Mutating a minibinder against a bacterial PglD N-terminal domain-containing protein

The target, a PglD N-terminal domain-containing protein: MQKVILLGGGGFAREVLEIIEVINKNTDNKIMPIGFVYDGAGKETGKLIHDIPVLGEVSYLKNIDFSEVRLIAAVGRSVWRRKMVEEAKKLGGKFISIVHPSVILSKWAKIGDGAIIQRLCGIMPEVVIGDFFVSNAYVGIGHDSIIGDYVHINPHVSIAGGTVIGNDVFIGVRATVLTCKIGDGAVIGACALITKDVPANMLAKGIPAKFYKMDEKKY

The 63-residue starting binder: SEAVAQALADPDFNAKMKQVKADRKSGKINKPQFAVPKAILHIEQYYKYGMTREEFKEFRKLT

This is the structural model for those sequences.
Amino acid sequence: MQKVILLGGGGFAREVLEIIEVINKNTDNKIMPIGFVYDGAGKETGKLIHDIPVLGEVSYLKNIDFSEVRLIAAVGRSVWRRKMVEEAKKLGGKFISIVHPSVILSKWAKIGDGAIIQRLCGIMPEVVIGDFFVSNAYVGIGHDSIIGDYVHINPHVSIAGGTVIGNDVFIGVRATVLTCKIGDGAVIGACALITKDVPANMLAKGIPAKFYKMDEKKY
Amino acid sequence: SEAVAQALADPDFNAKMKQVKADRKSGKINKPQFAVPKAILHIEQYYKYGMTREEFKEFRKLT
């Protein structure tokens, strides 16, 4: 039985808690969520979210024996997730991945540390995914695709085989990505059709997508 | 229920909960500092004895 602390306390953290409940109903290897930590917890310390306590700020982790407790990076926004993970690692934090039992994950795929993969995703053969990947529900990743670190994919996204996605990429709900290269920090708008390579740090939106400059702090 | 009765009789749980309550009463820990270890001890018993949600609610009322 593995004790876990969730980084984050918002809506996505509650989704992750629900995935844990499904894992616990469907496997013998129980995961025990014992608390949340997040920036700005403050006066919420000691309050319960679905019977699980708010432990405090990320600095609470100084009190944790990481031989027994693992972390889950339950933060959607890649910038905030990266910051919290780096802070937690400085405190000795160790991470596990959370994969919904309904996910079809090829045994020939490779996924880095701290992944969170929601229900009904398909990860095809020879897919390689970096660290702290987040995929929401109903995402398909085609064979031989290569995905970087801290990528966030929203629901109902389809990614064609052989696609290369950089680090810190955000893909909006129901986007369709044909075989191409998506540069680091790119943002793919909801319902976008990606037919060409997307330059780093660009916003791609529309059907077919066009490319725009953007304020990176927004994503 | 049998799960709740076993959890209430658990000497390790009772010793740890007694210590947390004593620390609160003496002022060694404040209200938020008490609420956290109390909740964690309850969660540990929930999993240890395989309680239902309803049994867990009953157990928490008694402790």

The site centred on the target's strands, where M32, L48, I52 and P53 lay beside loop residues I34 and L55, forming a greasy surface with K3 and D51 supplying charge. The binder covered it with helix 3 and reached the target's D51 from helix 4, whose R53 also formed a salt bridge with target E21. All structures and effects described here came from computer prediction, with nothing measured. Each mutant was built on the best design so far and compared with it, and every mutation is in the binder.

Mutant 1 combined I43K and Y47I in helix 3. I43 had nestled against the target's M32, I34 and I52, and Y47 against its M1 and M32. Our calculations indicated that the pair strongly disfavored complex formation. No reliable binding position emerged. Lysine would put a charge among hydrophobic residues, and isoleucine lacks tyrosine's reach, so either could have been responsible.

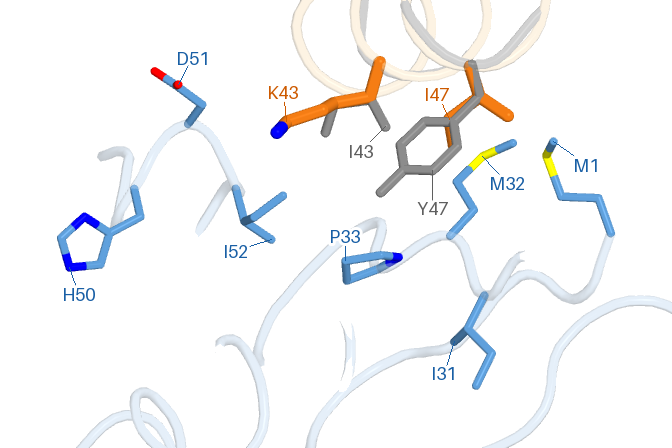
I43K and Y47I, laid onto the earlier pose near target M1, M32 and I52, with old side chains gray, new ones orange and target residues blue. Here and below, any dashes link polar atoms that lie close in one sampled model; the text counts only contacts that most of the models share.

Mutant 2 carried P32I, E44R and Y47F. The binder's P32 had rested on target T45, E44 had formed a salt bridge with target K3, and Y47 had covered target M1 and M32. Carrying these mutations, the binder was predicted to attach far less firmly, and it could not be placed with confidence. Arginine facing a lysine would turn attraction into repulsion, a plausible cause, though none of the three was isolated.

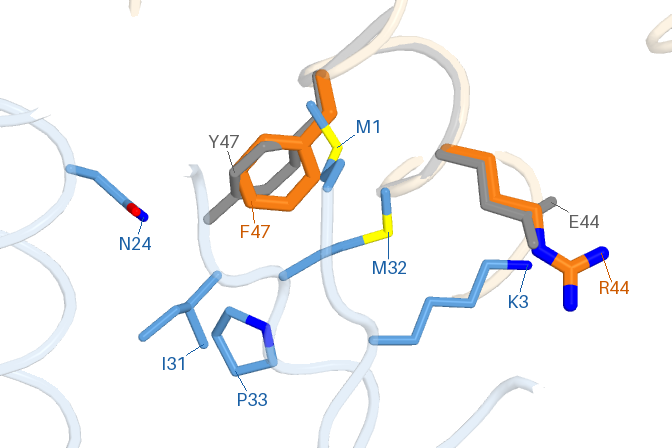
Y47F and E44R, laid onto the earlier pose near target M1, K3, N24 and M32.

Mutant 3 introduced Q45M and Y46K at helix 3 positions with no lasting target contact. Once they were introduced, the modelled interaction strengthened, and this became the best design so far. Neither new side chain engaged the target, but neighbouring Y47 gained a hydrogen bond to target N24. The benefit was probably indirect, perhaps through how the helix sat.

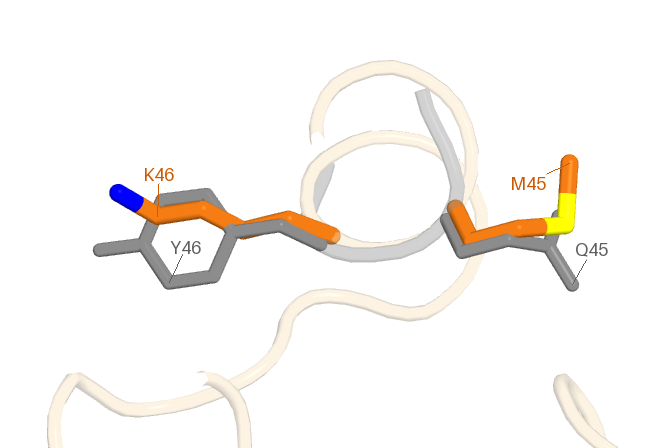
Q45M and Y46K, with no target residue close enough to draw.

Mutant 4 paired K38R in helix 3 with R53K in helix 4. Neither old residue touched the target steadily, as R53 no longer held its starting salt bridges. Predicted binding held about level, and the mutations were not kept. The new residues also stayed clear of the target, so a small effect made sense for swaps that preserved charge.

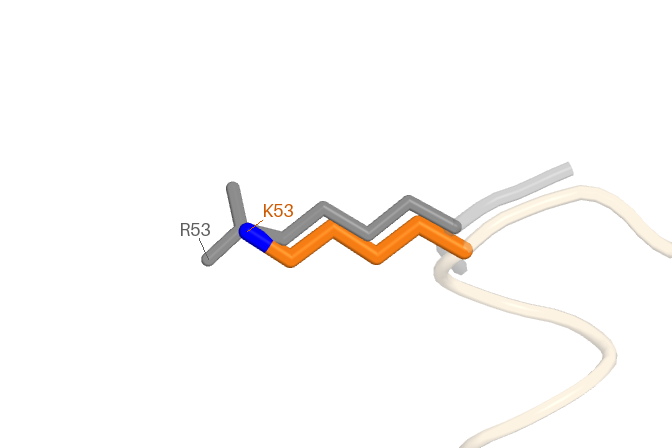
R53K, with no target residue near enough to show.

Mutant 5 combined P32E and A39V in helix 3. The binder's P32 had only grazed target T45 and G46, while A39 sat against target P53. When these entered the best design so far, computed binding declined. The glutamate found no steady partner, the valine touched target L48 as well as P53, and Y47 lost its hydrogen bond to target N24. The branched valine may have nudged the helix despite adding contact, though P32E could also have been the cause.

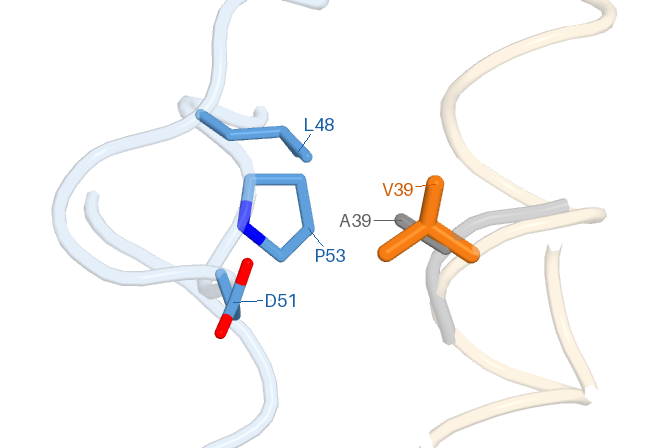
A39V beside target L48, D51 and P53.

Mutant 6 carried P32N and R60K, replacing the proline that brushed target T45 and G46 and the helix 4 arginine paired with target D51. Against the target, it was predicted to perform on par with the best design so far, and it was not adopted. Asparagine kept the light touch and lysine kept the salt bridge, although the binder's I40 lost its packing against target L55. Positive charge seemed to matter more at position 60 than arginine's particular shape.

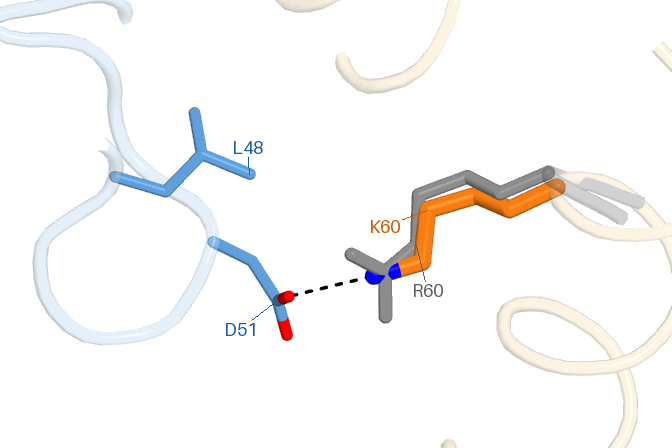
R60K beside target L48 and D51.

Mutant 7 brought together I43V, E44N and R60M. I43 had lain against target M32, I34 and I52, while E44 and R60 bridged to target K3 and D51. Our calculations indicated that the trio heavily disfavored complex formation. The prediction offered no trustworthy arrangement of the two proteins. Both salt-bridging charges were removed and a central hydrophobic side chain shortened, so the loss could not be assigned to one mutation.

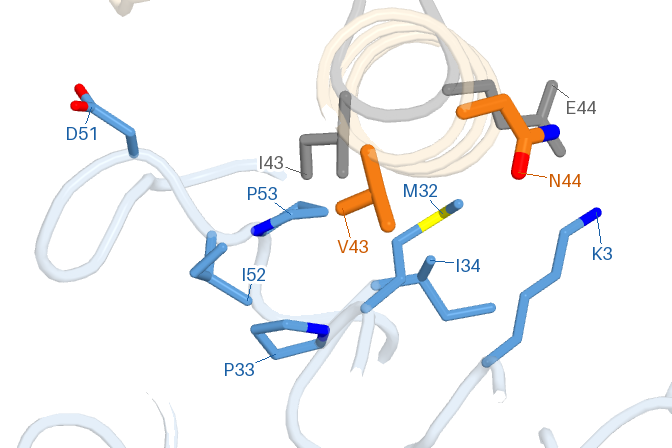
I43V and E44N, laid onto the earlier pose near target K3, M32, I34 and I52.

Mutant 8 made E44D and R60M, again changing the partners of target K3 and D51. With these, the binder was expected to attach much less firmly, and its position was again uncertain. Aspartate retained the negative charge but, being one carbon shorter, may not have reached K3. Methionine could not form a salt bridge with D51 at all.

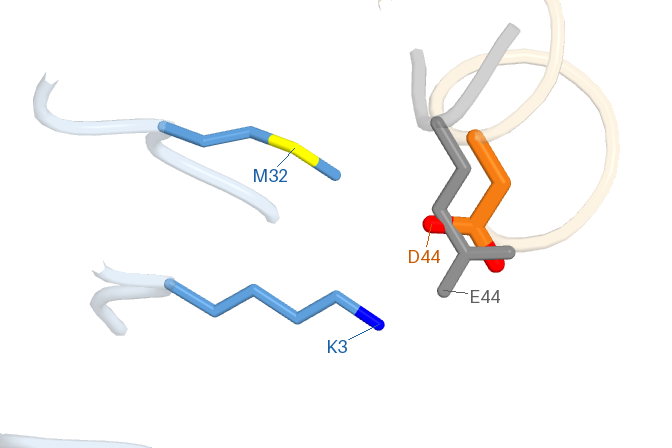
E44D near target K3 and M32.

Mutant 9 combined I40T, F56Y and R60K. I40 in helix 3 had leaned on target L55, while in helix 4 F56 lay against target D51 and R60 paired with it. Once these were introduced, the predicted interaction weakened sharply. Threonine only skimmed target I34 and P53, tyrosine scarcely met D51, and lysine preserved the salt bridge. Since R60K had been tolerated in mutant 6, the poorer packing from the more polar residues at 40 and 56 was the likelier cause.

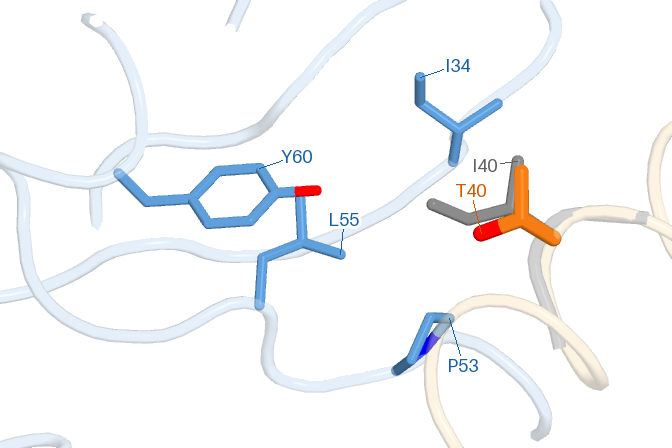
I40T among target I34, P53, L55 and Y60.

Mutant 10 introduced P37K in helix 3 and K61E in helix 4, where neither old residue had a persistent target contact. Predicted binding improved, making this the best design so far. The new residues made no steady contact either, and Y47 lost its hydrogen bond to target N24, so contacts did not explain the gain. Removing a proline may have steadied helix 3, since proline cannot donate a backbone hydrogen bond, but P37K was not tested alone.

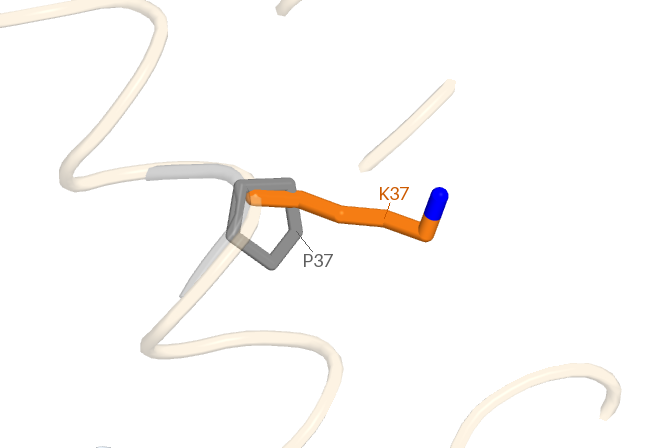
P37K, with no target residue within drawing range.

Mutant 11 paired V36W with R60L. V36 in helix 3 had rested against target L55, and R60 had bridged to target D51. When both went into the best design so far, modelled binding fell steeply. Tryptophan kept L55 and also reached the target's Y60, whereas leucine lost contact with the target. The added surface may have failed to repay the lost salt bridge, or the bulky ring may itself have displaced the binder.

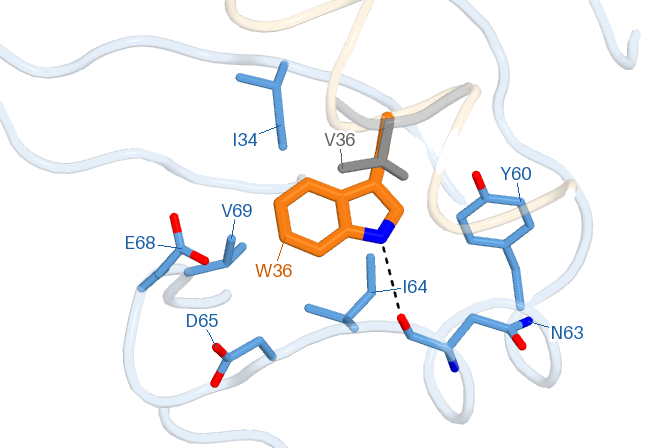
V36W near target I34, Y60 and I64, with the old binder laid onto the new pose.

Mutant 12 combined R24L in helix 2 with K38R and R53K, all at positions lacking steady target contact. It was predicted to perform better than the best design so far, and took its place. The new side chains stayed off the target, but Y47 regained its hydrogen bond to target N24, and R60 now packed against target D51 as well as pairing with it. K38R and R53K had been neutral together in mutant 4, which hinted at an indirect effect of R24L, although the background had since changed.

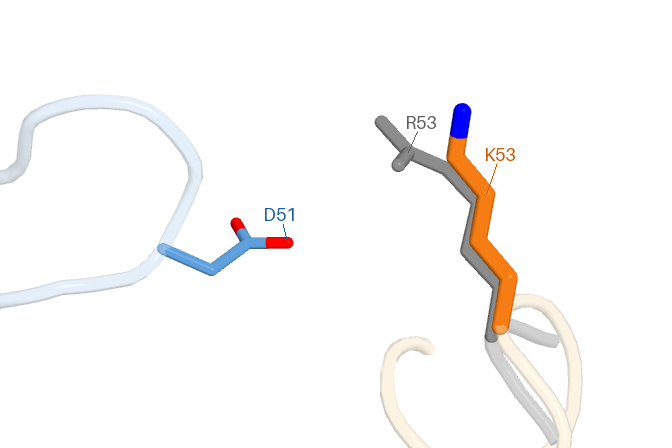
R53K with target D51.

Mutant 13 carried R60M and T63D. R60 had both lain against target D51 and paired with its charge, while T63, at the binder's tail, had no steady partner. Our calculations indicated that the pair disfavored complex formation. Methionine only grazed D51, and the new aspartate stayed free. Losing the salt bridge was the simplest explanation, though extra negative charge nearby may have contributed.

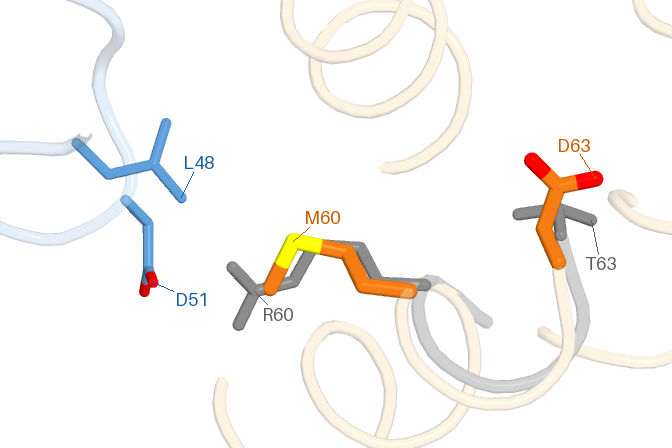
R60M and T63D, with target L48 and D51.

Mutant 14 made I43E, F56Y and R60Q. I43 had covered target M32, I34 and I52, and both F56 and R60 had engaged target D51. So altered, the binder was predicted to attach far less firmly, with no dependable placement. Glutamate would suit the greasy patch poorly, as would the lysine of mutant 1, and neutral glutamine could not replace arginine's charge. Their separate contributions remained unknown.

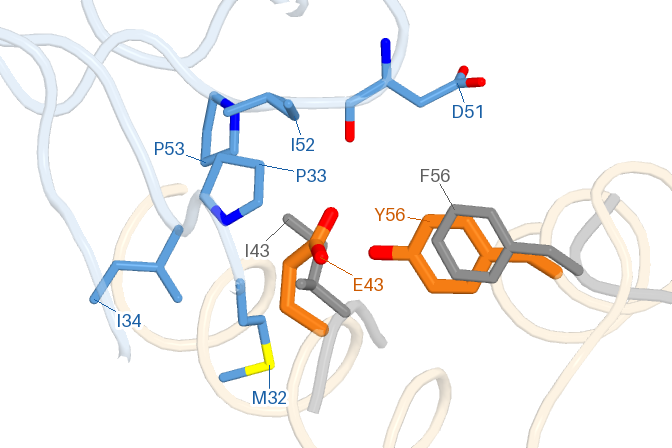
I43E and F56Y near target M32, I34, D51 and I52.

Mutant 15 combined V36D, E44Y and R60Y, replacing the valine on target L55 and the salt-bridge partners of target K3 and D51. Once these were introduced, the computed interaction weakened greatly, and no convincing complex emerged. Aspartate would face a leucine and both ion pairs would be gone, any of which might have contributed.

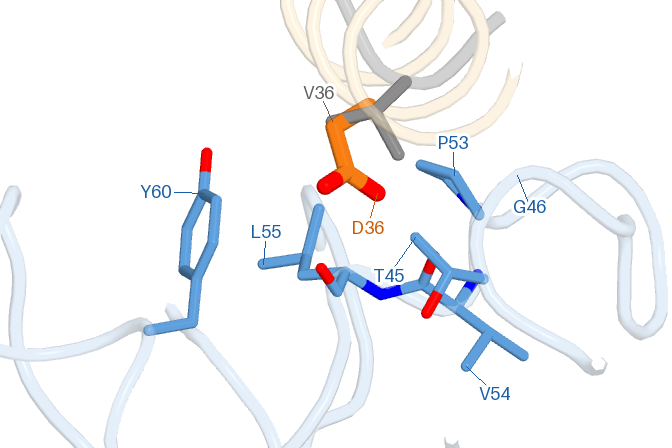
V36D, laid onto the earlier pose near target P53, V54, L55 and Y60.

The best design overall was mutant 12, carrying R24L, P37K, K38R, Q45M, Y46K, R53K and K61E. It was predicted to bind far better than the starting binder, with a confidently modelled interface.

Its sequence: SEAVAQALADPDFNAKMKQVKADLKSGKINKPQFAVKRAILHIEMKYKYGMTKEEFKEFRELT

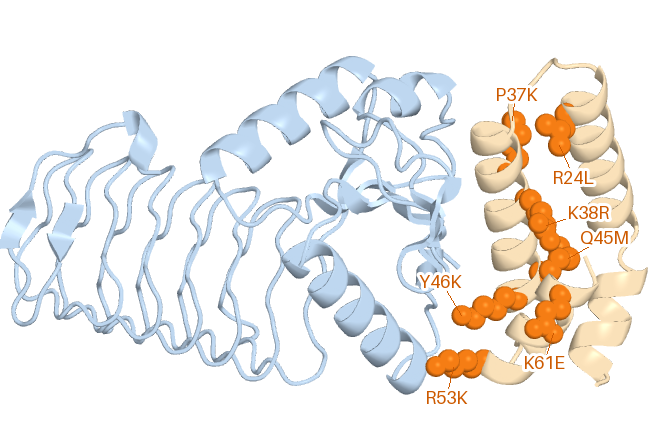
The final complex, with the target pale blue, the binder pale orange and side chains that differ from the start as orange spheres.

For this target, the predictions favored a hydrophobic face on helix 3: binder V36 and I40 on target L55, a small A39 on target P53, and I43 on target M32, I34 and I52. Binder Y47 covered target M1 and M32 and hydrogen-bonded to N24 and the I31 backbone, though the N24 bond appeared dispensable. At the edge, binder P32 and A35 met target T45 and G46, and position 32 tolerated asparagine. The predictions also favored two charged anchors: glutamate at binder position 44 for target K3, and arginine or lysine at 60 for target D51, with F56 packed alongside.

They argued against polar or charged residues on the hydrophobic face, extra bulk at 36 or 39, shortening, neutralizing or reversing E44, and removing the charge at 60, although these mutations were only tested in combinations. Every predicted gain came from keeping the contact residues and changing positions with no steady hold on the target.